Client: A tryptophan sits in the helix that my nanobody faces on its target, a DUF5655 domain-containing protein from unclassified Chloroflexota.

The target sequence is: MEQLDPVILRITKSQIAFYHRRAFAWAWIPSRYLPRATAPLVLSLSLHRRDPSTRWKEIVEPAAGHFMHHLELFSVDQLDVQLLGWLQEAFILAG

The starting nanobody is: EVQLVESGGGLVQAGGSLRLSCVASGITIKNHTMAWYRQPPGNERDWVATIVGDRALYADSVKGRFTVSRDNAKNTLYLQMNSLEPEDTATYYCWDQDNAIWGQGTLVTVSS

This is the structural model for those sequences.
């Protein structure tokens, strides 16, 4: 029986990183770095699996067994049960 | 066909216990992120618990009273609910994060 441990934010020039012992999610502004980006914000999160949802803009495997998922965020309506579950999964996997 | 079917709901007096089951068919839930949600009468669906592998997260309102677990051999997710209170009255839903599907719900009524 545990509340979520505190999430620690680390702000850099390029992104906000979310930590639970290690970074598990990142928020960044794509228009500053990608010439044709239209989304105001991208949420990136690390899972140990490739999630099959069509909502992901892109999934890359920068290290074996670690899959970085990128989600474009245009409105608060996208903050739903499915996104909460992905964040919870990433949070647990980081700790 | 992929389905989640909850059962084990019913009427129980305050202080009592119930165990809910969520049997999955058409998929294997062994490595899935699974969750329980509940919808009190006239209210929105609220998060209760999530299990990832063998680790779990709980809403503050149920910590110490509820336990989520799974039995991979039976392809079943459980919610053990102890020390039930009237505010625990709700329809309880199983959620498979990996497939983005809901079960049909099972009603739990806790009387004072």
């Amino acid at each position: 029986m545990e509340q979520l441990d505190p999430v620690i934010l680390r702000i850099t020039k390029s992104q906000i990183a979310f930590y639970h012992r290690r970074a598990f999610a990142w928020a960044w502004i794509p228009s500053r770095y990608l010439p044709r980006a239209t989304a105001p914000l991208v949420l990136s999160l690390s899972l140990h699996r490739r999630d099959p949802s069509t909502r992901w803009k892109e999934i890359v495997e920068p290290a074996a067994g670690h899959f970085m998922h990128h989600l474009e965020l245009f409105s608060v309506d996208q903050l739903d049960v499915q996104l909460l579950g992905w964040l919870q999964e990433a949070f647990i996997l980081a700790g | 066909e992929v389905q989640l079917v909850e059962s084990g709901g019913g009427l129980v007096q305050a202080g009592g216990s119930l165990r809910l089951s969520c049997v999955a068919s058409g998929i294997t839930i062994k490595n899935h992120t699974m969750a329980w949600y509940r919808q009190p009468p006239g209210n929105e669906r609220d998060w209760v618990a999530t299990i990832v592998g063998d680790r779990a997260l709980y809403a503050d309102s149920v910590k110490g009273r509820f336990t989520v677990s799974r039995d991979n051999a039976k392809n079943t997710l459980y919610l053990q609910m102890n020390s039930l209170e009237p505010e625990d009255t709700a329809t309880y839903y199983c959620w498979d994060q990996d497939n983005a599907i809901w079960g049909q719900g099972t009603l739990v009524t806790v009387s004072s």

Consultant: That is target W86, numbering each chain sequentially rather than by an antibody scheme. Every structure and effect here comes from comparing computed models, not from measurement. Each round is judged against the template, the best design so far.

Client: Would you keep the L57->K variant or drop it?

Consultant: Drop it; predicted binding suffers badly. Binder L57, in CDR2, rests against target L4, Q88, F91 and I92. Lysine brings a charge to this largely hydrophobic patch, which may be why no reliable pose emerges.

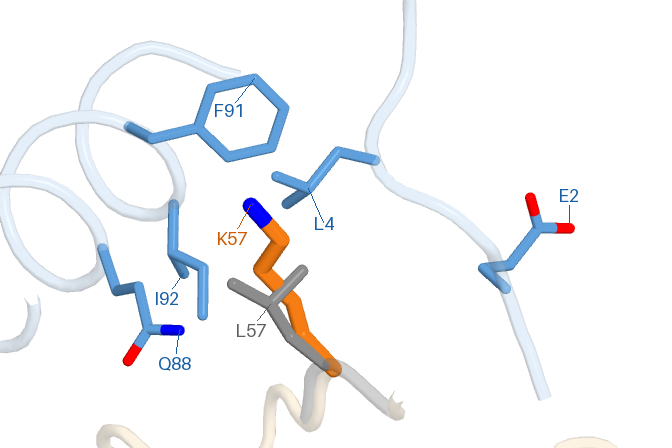
L57->K laid onto the earlier pose near target L4, Q88, F91 and I92, with the old side chain gray, the new one orange and target residues blue. In every panel, a dashed line is a polar contact in that particular model; the discussion ignores those that don't recur across predictions.

Client: Assess whether T50->I damages binding.

Consultant: It doesn't; predicted binding improves. This CDR2 position gives up a hydrogen bond to target Q88 but still packs against it. Extra nonpolar surface probably compensates. I50 joins the template.

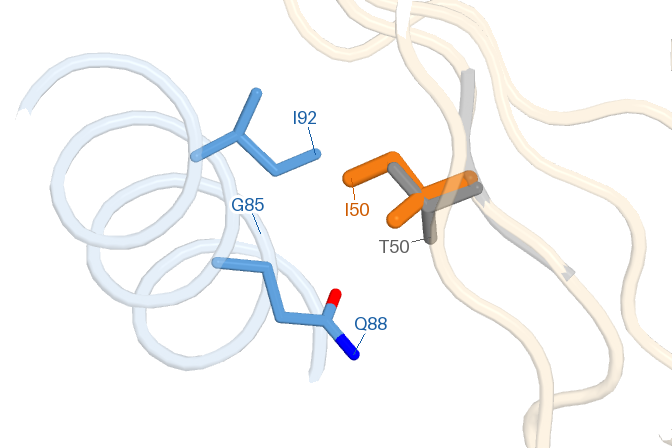
T50->I beside target G85, Q88 and I92.

Client: Does R55->L make this a better binder?

Consultant: No, a far worse one in the prediction. Binder R55, in CDR2, lies against target I92, whereas leucine meets target L4. Binder T33 also stops packing on target E89, and binder L57 leaves target I92, suggesting that the loop sits differently without arginine.

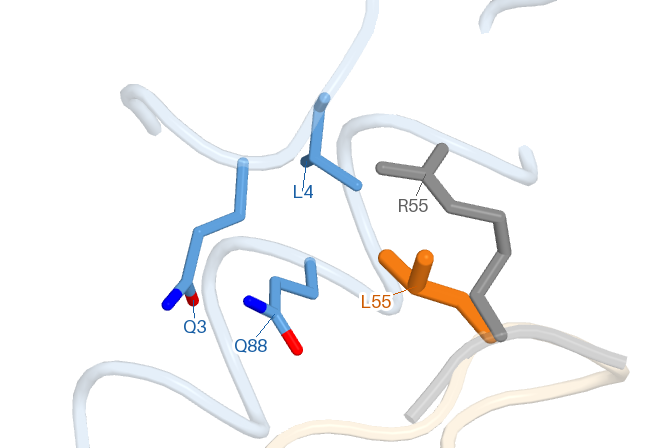
R55->L, with the old binder laid onto the new pose, near target Q3, L4 and Q88.

Client: What does I50->V/R55->N do to affinity?

Consultant: The model says it lowers it. The shorter side chains still touch target Q88 and I92, respectively. However, binder D98 loses its salt bridge to target R49, and packing on target E89 and L93 thins. Neither substitution can be blamed individually.

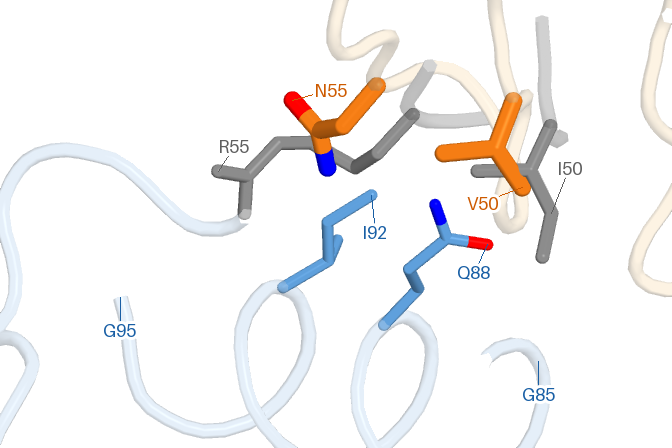
I50->V/R55->N near target G85, Q88, I92 and G95.

Client: Would you keep Q97->M?

Consultant: Drop it; binding is predicted to suffer greatly. Binder Q97, in CDR3, hydrogen-bonds to the backbone of target Q82 and covers target G85 and W86. Methionine cannot donate that side-chain bond, a plausible reason the model finds no convincing pose.

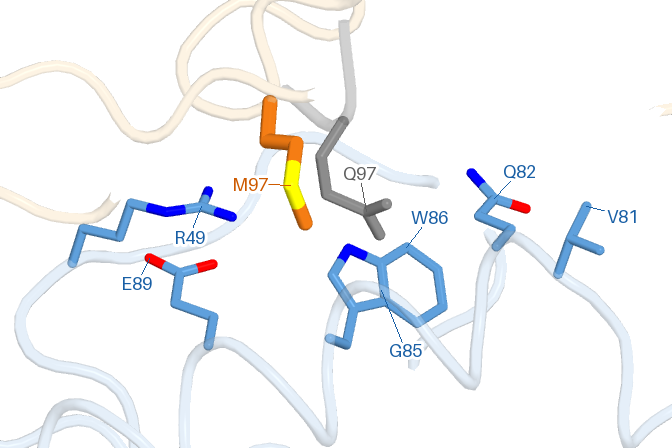
Q97->M near target Q82, G85 and W86.

Client: Assess whether Q97->N harms binding.

Consultant: It doesn't; computed binding improves. Asparagine keeps the bond to target Q82's backbone and adds another to Q82 from its own backbone. It packs on target Q82 and G85, leaving W86. The shorter amide seems to draw the loop closer, outweighing some lost packing on target E89 and L93. N97 enters the template.

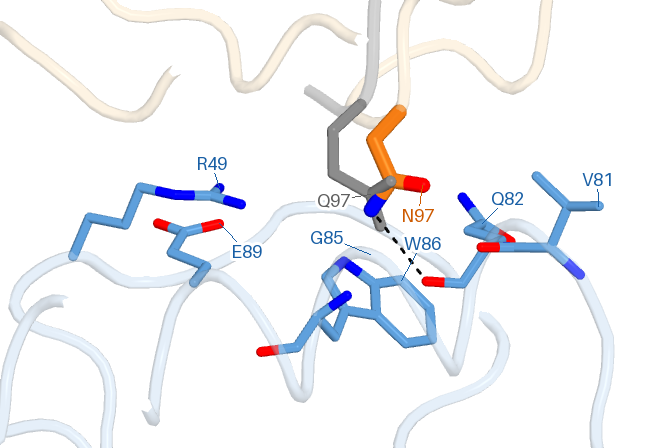
Q97->N near target Q82, G85 and W86.

Client: Does N97->Y make a better binder?

Consultant: No, a much worse one is predicted, with no trustworthy pose. Binder N97 bonds twice with target Q82 and sits against G85. A rigid ring probably cannot fit so near the helix or reproduce the amide's bonding.

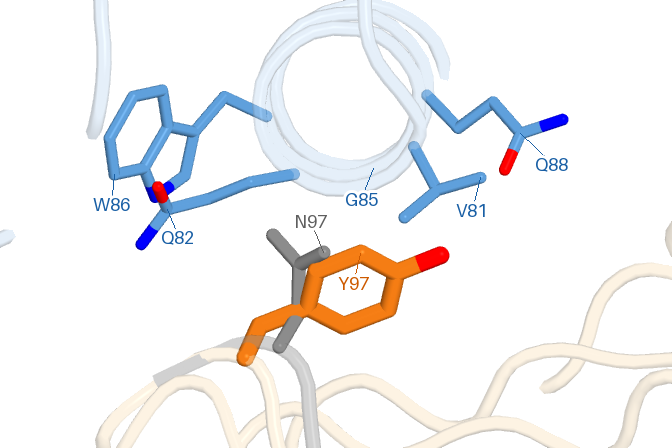
N97->Y near target Q82, G85 and W86.

Client: What does A56->V/L57->K do to affinity?

Consultant: It raises it, by prediction. Binder A56 only grazes target I92, and valine has no consistent contact. Lysine trades leucine's packing on target Q88 and I92 for Q3 and L4, keeps F91, and hydrogen-bonds to the backbone of target D5. Binder framework residues Y37 and W47 gain contacts with target Q3 and E2, respectively.

Lysine fares very differently than in the first round, but binder positions 50, 56 and 97 all differ now, so the reason isn't isolated. Both substitutions go into the template.

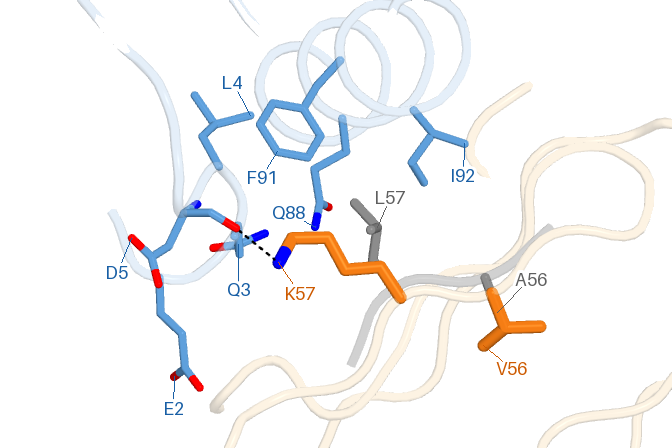
A56->V/L57->K near target Q3, L4, D5, F91 and I92.

Client: Is D98->F one to keep or drop?

Consultant: Drop it; modelled binding suffers. Binder D98, in CDR3, forms a salt bridge with target R49, while phenylalanine merely leans on it. That charge pair is apparently worth more than relief from the like charge of nearby target E89. Binder K57 also loses target L4.

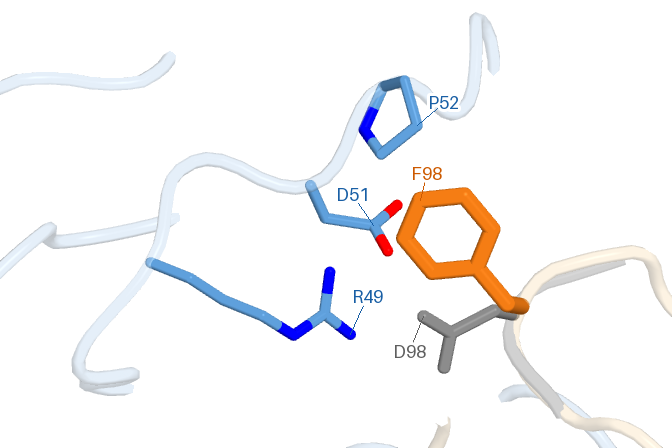
D98->F near target R49, D51 and P52.

Client: Assess whether K57->L damages binding.

Consultant: It does; predicted binding suffers. Leucine packs on target F91 and I92 but gives up Q3, L4 and the bond to D5. Binder Y37 and W47 lose their hold on target E2 and Q3 too. With V56 unchanged, this shows that lysine itself contributes in this template, probably by securing the target's N-terminal loop.

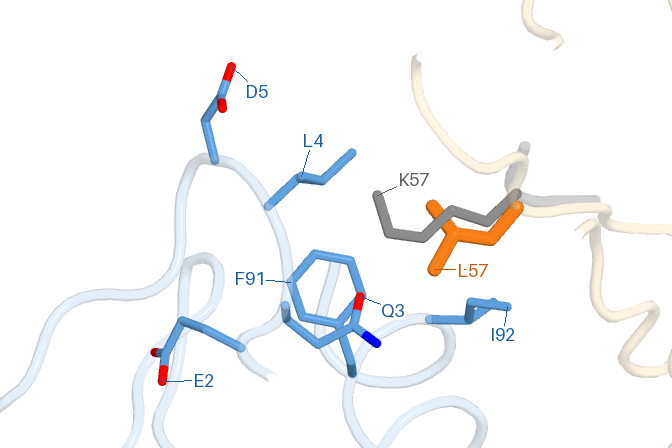
K57->L near target Q3, L4, D5, F91 and I92.

Client: Does V52->Y make this a better binder?

Consultant: No, a far worse one according to the model. Binder V52, in CDR2, nestles against target E89, I92 and L93. Tyrosine loses I92, while the framework loses hydrogen bonds to target E2 and Q3. The bulky ring may shift the whole binder.

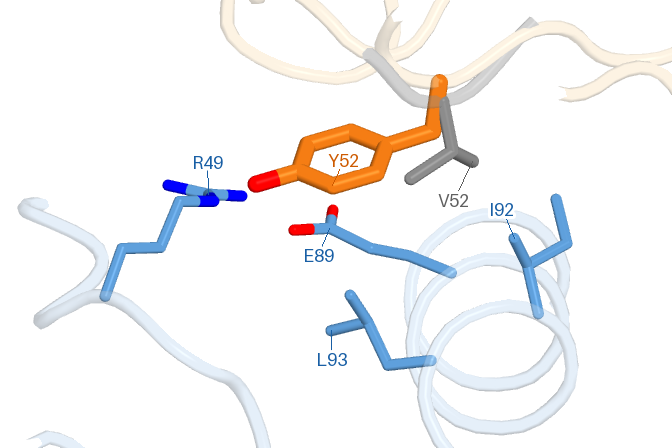
V52->Y near target E89, I92 and L93.

Client: What does V52->H do to affinity?

Consultant: It lowers predicted affinity sharply. Histidine touches the same three target residues, and binder T33 even regains packing on target E89, so the contacts don't explain the drop. A polar ring may be a poor match for target I92 and L93.

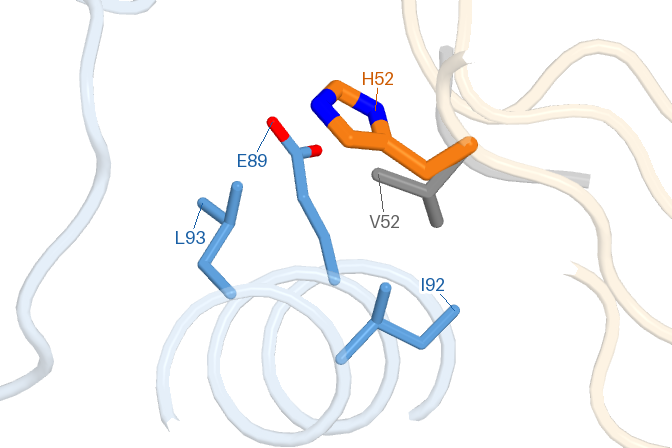
V52->H near target E89, I92 and L93.

Client: Would you keep I50->F?

Consultant: Drop it; computed binding suffers heavily. Phenylalanine keeps target Q88 and adds G85, and binder K57 gains a hydrogen bond to Q88. But binder Y37 and W47 let go of target E2 and Q3. The ring probably props the surfaces apart.

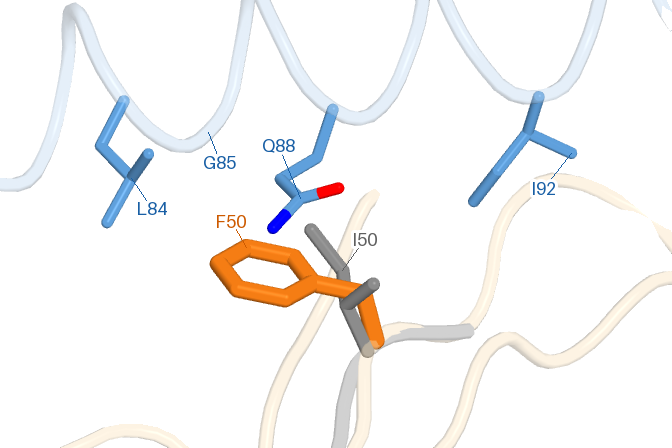
I50->F near target L84, G85, Q88 and I92.

Client: Assess whether V52->T hurts binding.

Consultant: It does, severely, in the prediction. Threonine has nearly valine's shape, yet it keeps only target E89, losing I92 and L93, and binder K57 slips off target L4. Swapping a methyl for a hydroxyl suggests that this position needs nonpolar character as well as small size.

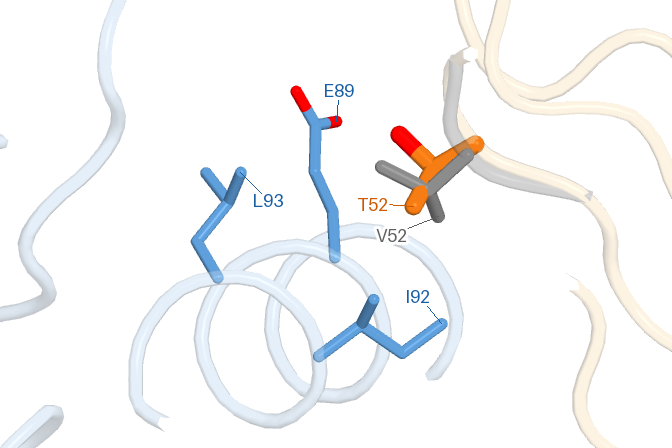
V52->T near target E89, I92 and L93.

Client: Does I50->E/K57->T make a better binder?

Consultant: No, a far worse one is expected, and no dependable pose forms. Glutamate may bury a charge against target Q88, while threonine is probably too short to reach target D5 as lysine does. Either or both could be responsible.

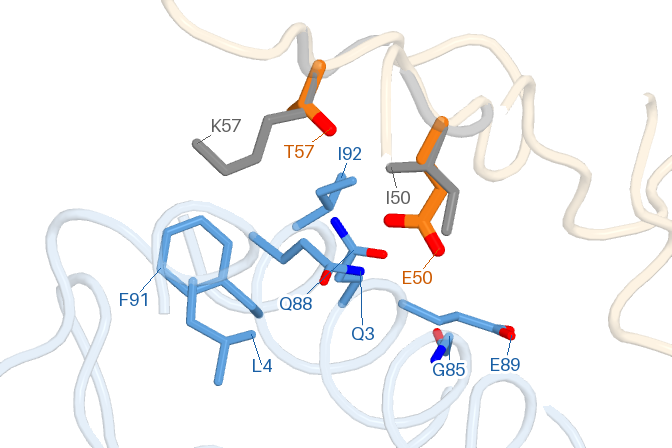
I50->E/K57->T laid onto the earlier pose near target Q3, L4, Q88 and F91.

Client: What does I50->T do to affinity?

Consultant: Nothing meaningful; predicted affinity holds steady. Threonine packs on target Q88, as isoleucine does, and restores the hydrogen bond to it. Isoleucine's earlier advantage thus seems to depend on the surrounding design. The template keeps I50.

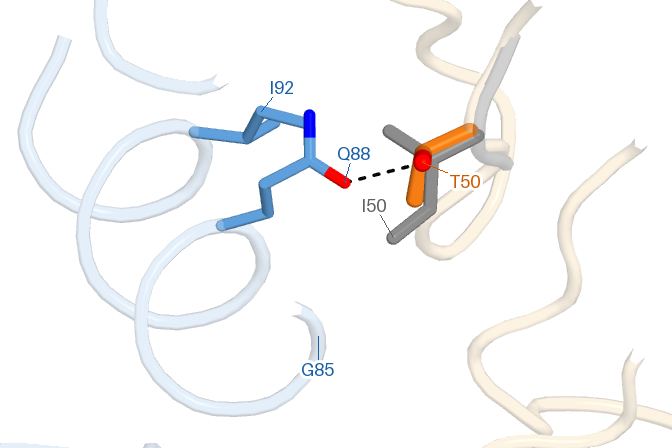
I50->T near target G85, Q88 and I92.

Client: Which design comes out best overall?

Consultant: The one carrying T50->I/A56->V/L57->K/Q97->N. It has a confidently modelled interface and is predicted to bind far better than the starting nanobody.

Its sequence is: EVQLVESGGGLVQAGGSLRLSCVASGITIKNHTMAWYRQPPGNERDWVAIIVGDRVKYADSVKGRFTVSRDNAKNTLYLQMNSLEPEDTATYYCWDNDNAIWGQGTLVTVSS

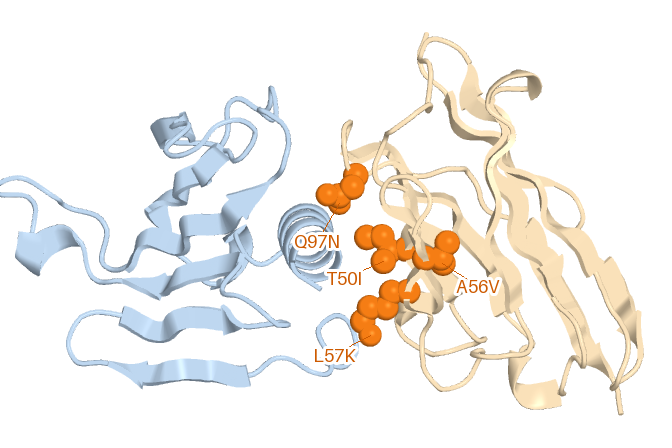
The whole final complex, with the target pale blue, the binder pale orange and side chains that differ from the start as orange spheres.

Client: So what does this target want from a binder?

Consultant: The predictions favor a close fit along the target helix from V81 to L93, with a grip on the loops at either side. Binder Y37, W95 and W102 cover target V81 with aromatic side chains, though no round varies them. Binder position 97 does best with a short amide bonding to target Q82. Position 50 takes isoleucine or threonine against target Q88, and position 52 favors small, nonpolar valine against target I92 and L93.

Among the binder's charged residues, the models favor R55 at target I92, D98 paired with target R49, and K57 reaching the backbone of target D5. That lysine helps in the design with I50, V56 and N97, but not in the starting one.

They argue against rings at binder positions 50, 52 and 97, a polar side chain at 52, and hydrophobic replacements for R55, N97 or D98. Added bulk tends to cost contacts elsewhere, especially the framework's hold on target E2 and Q3.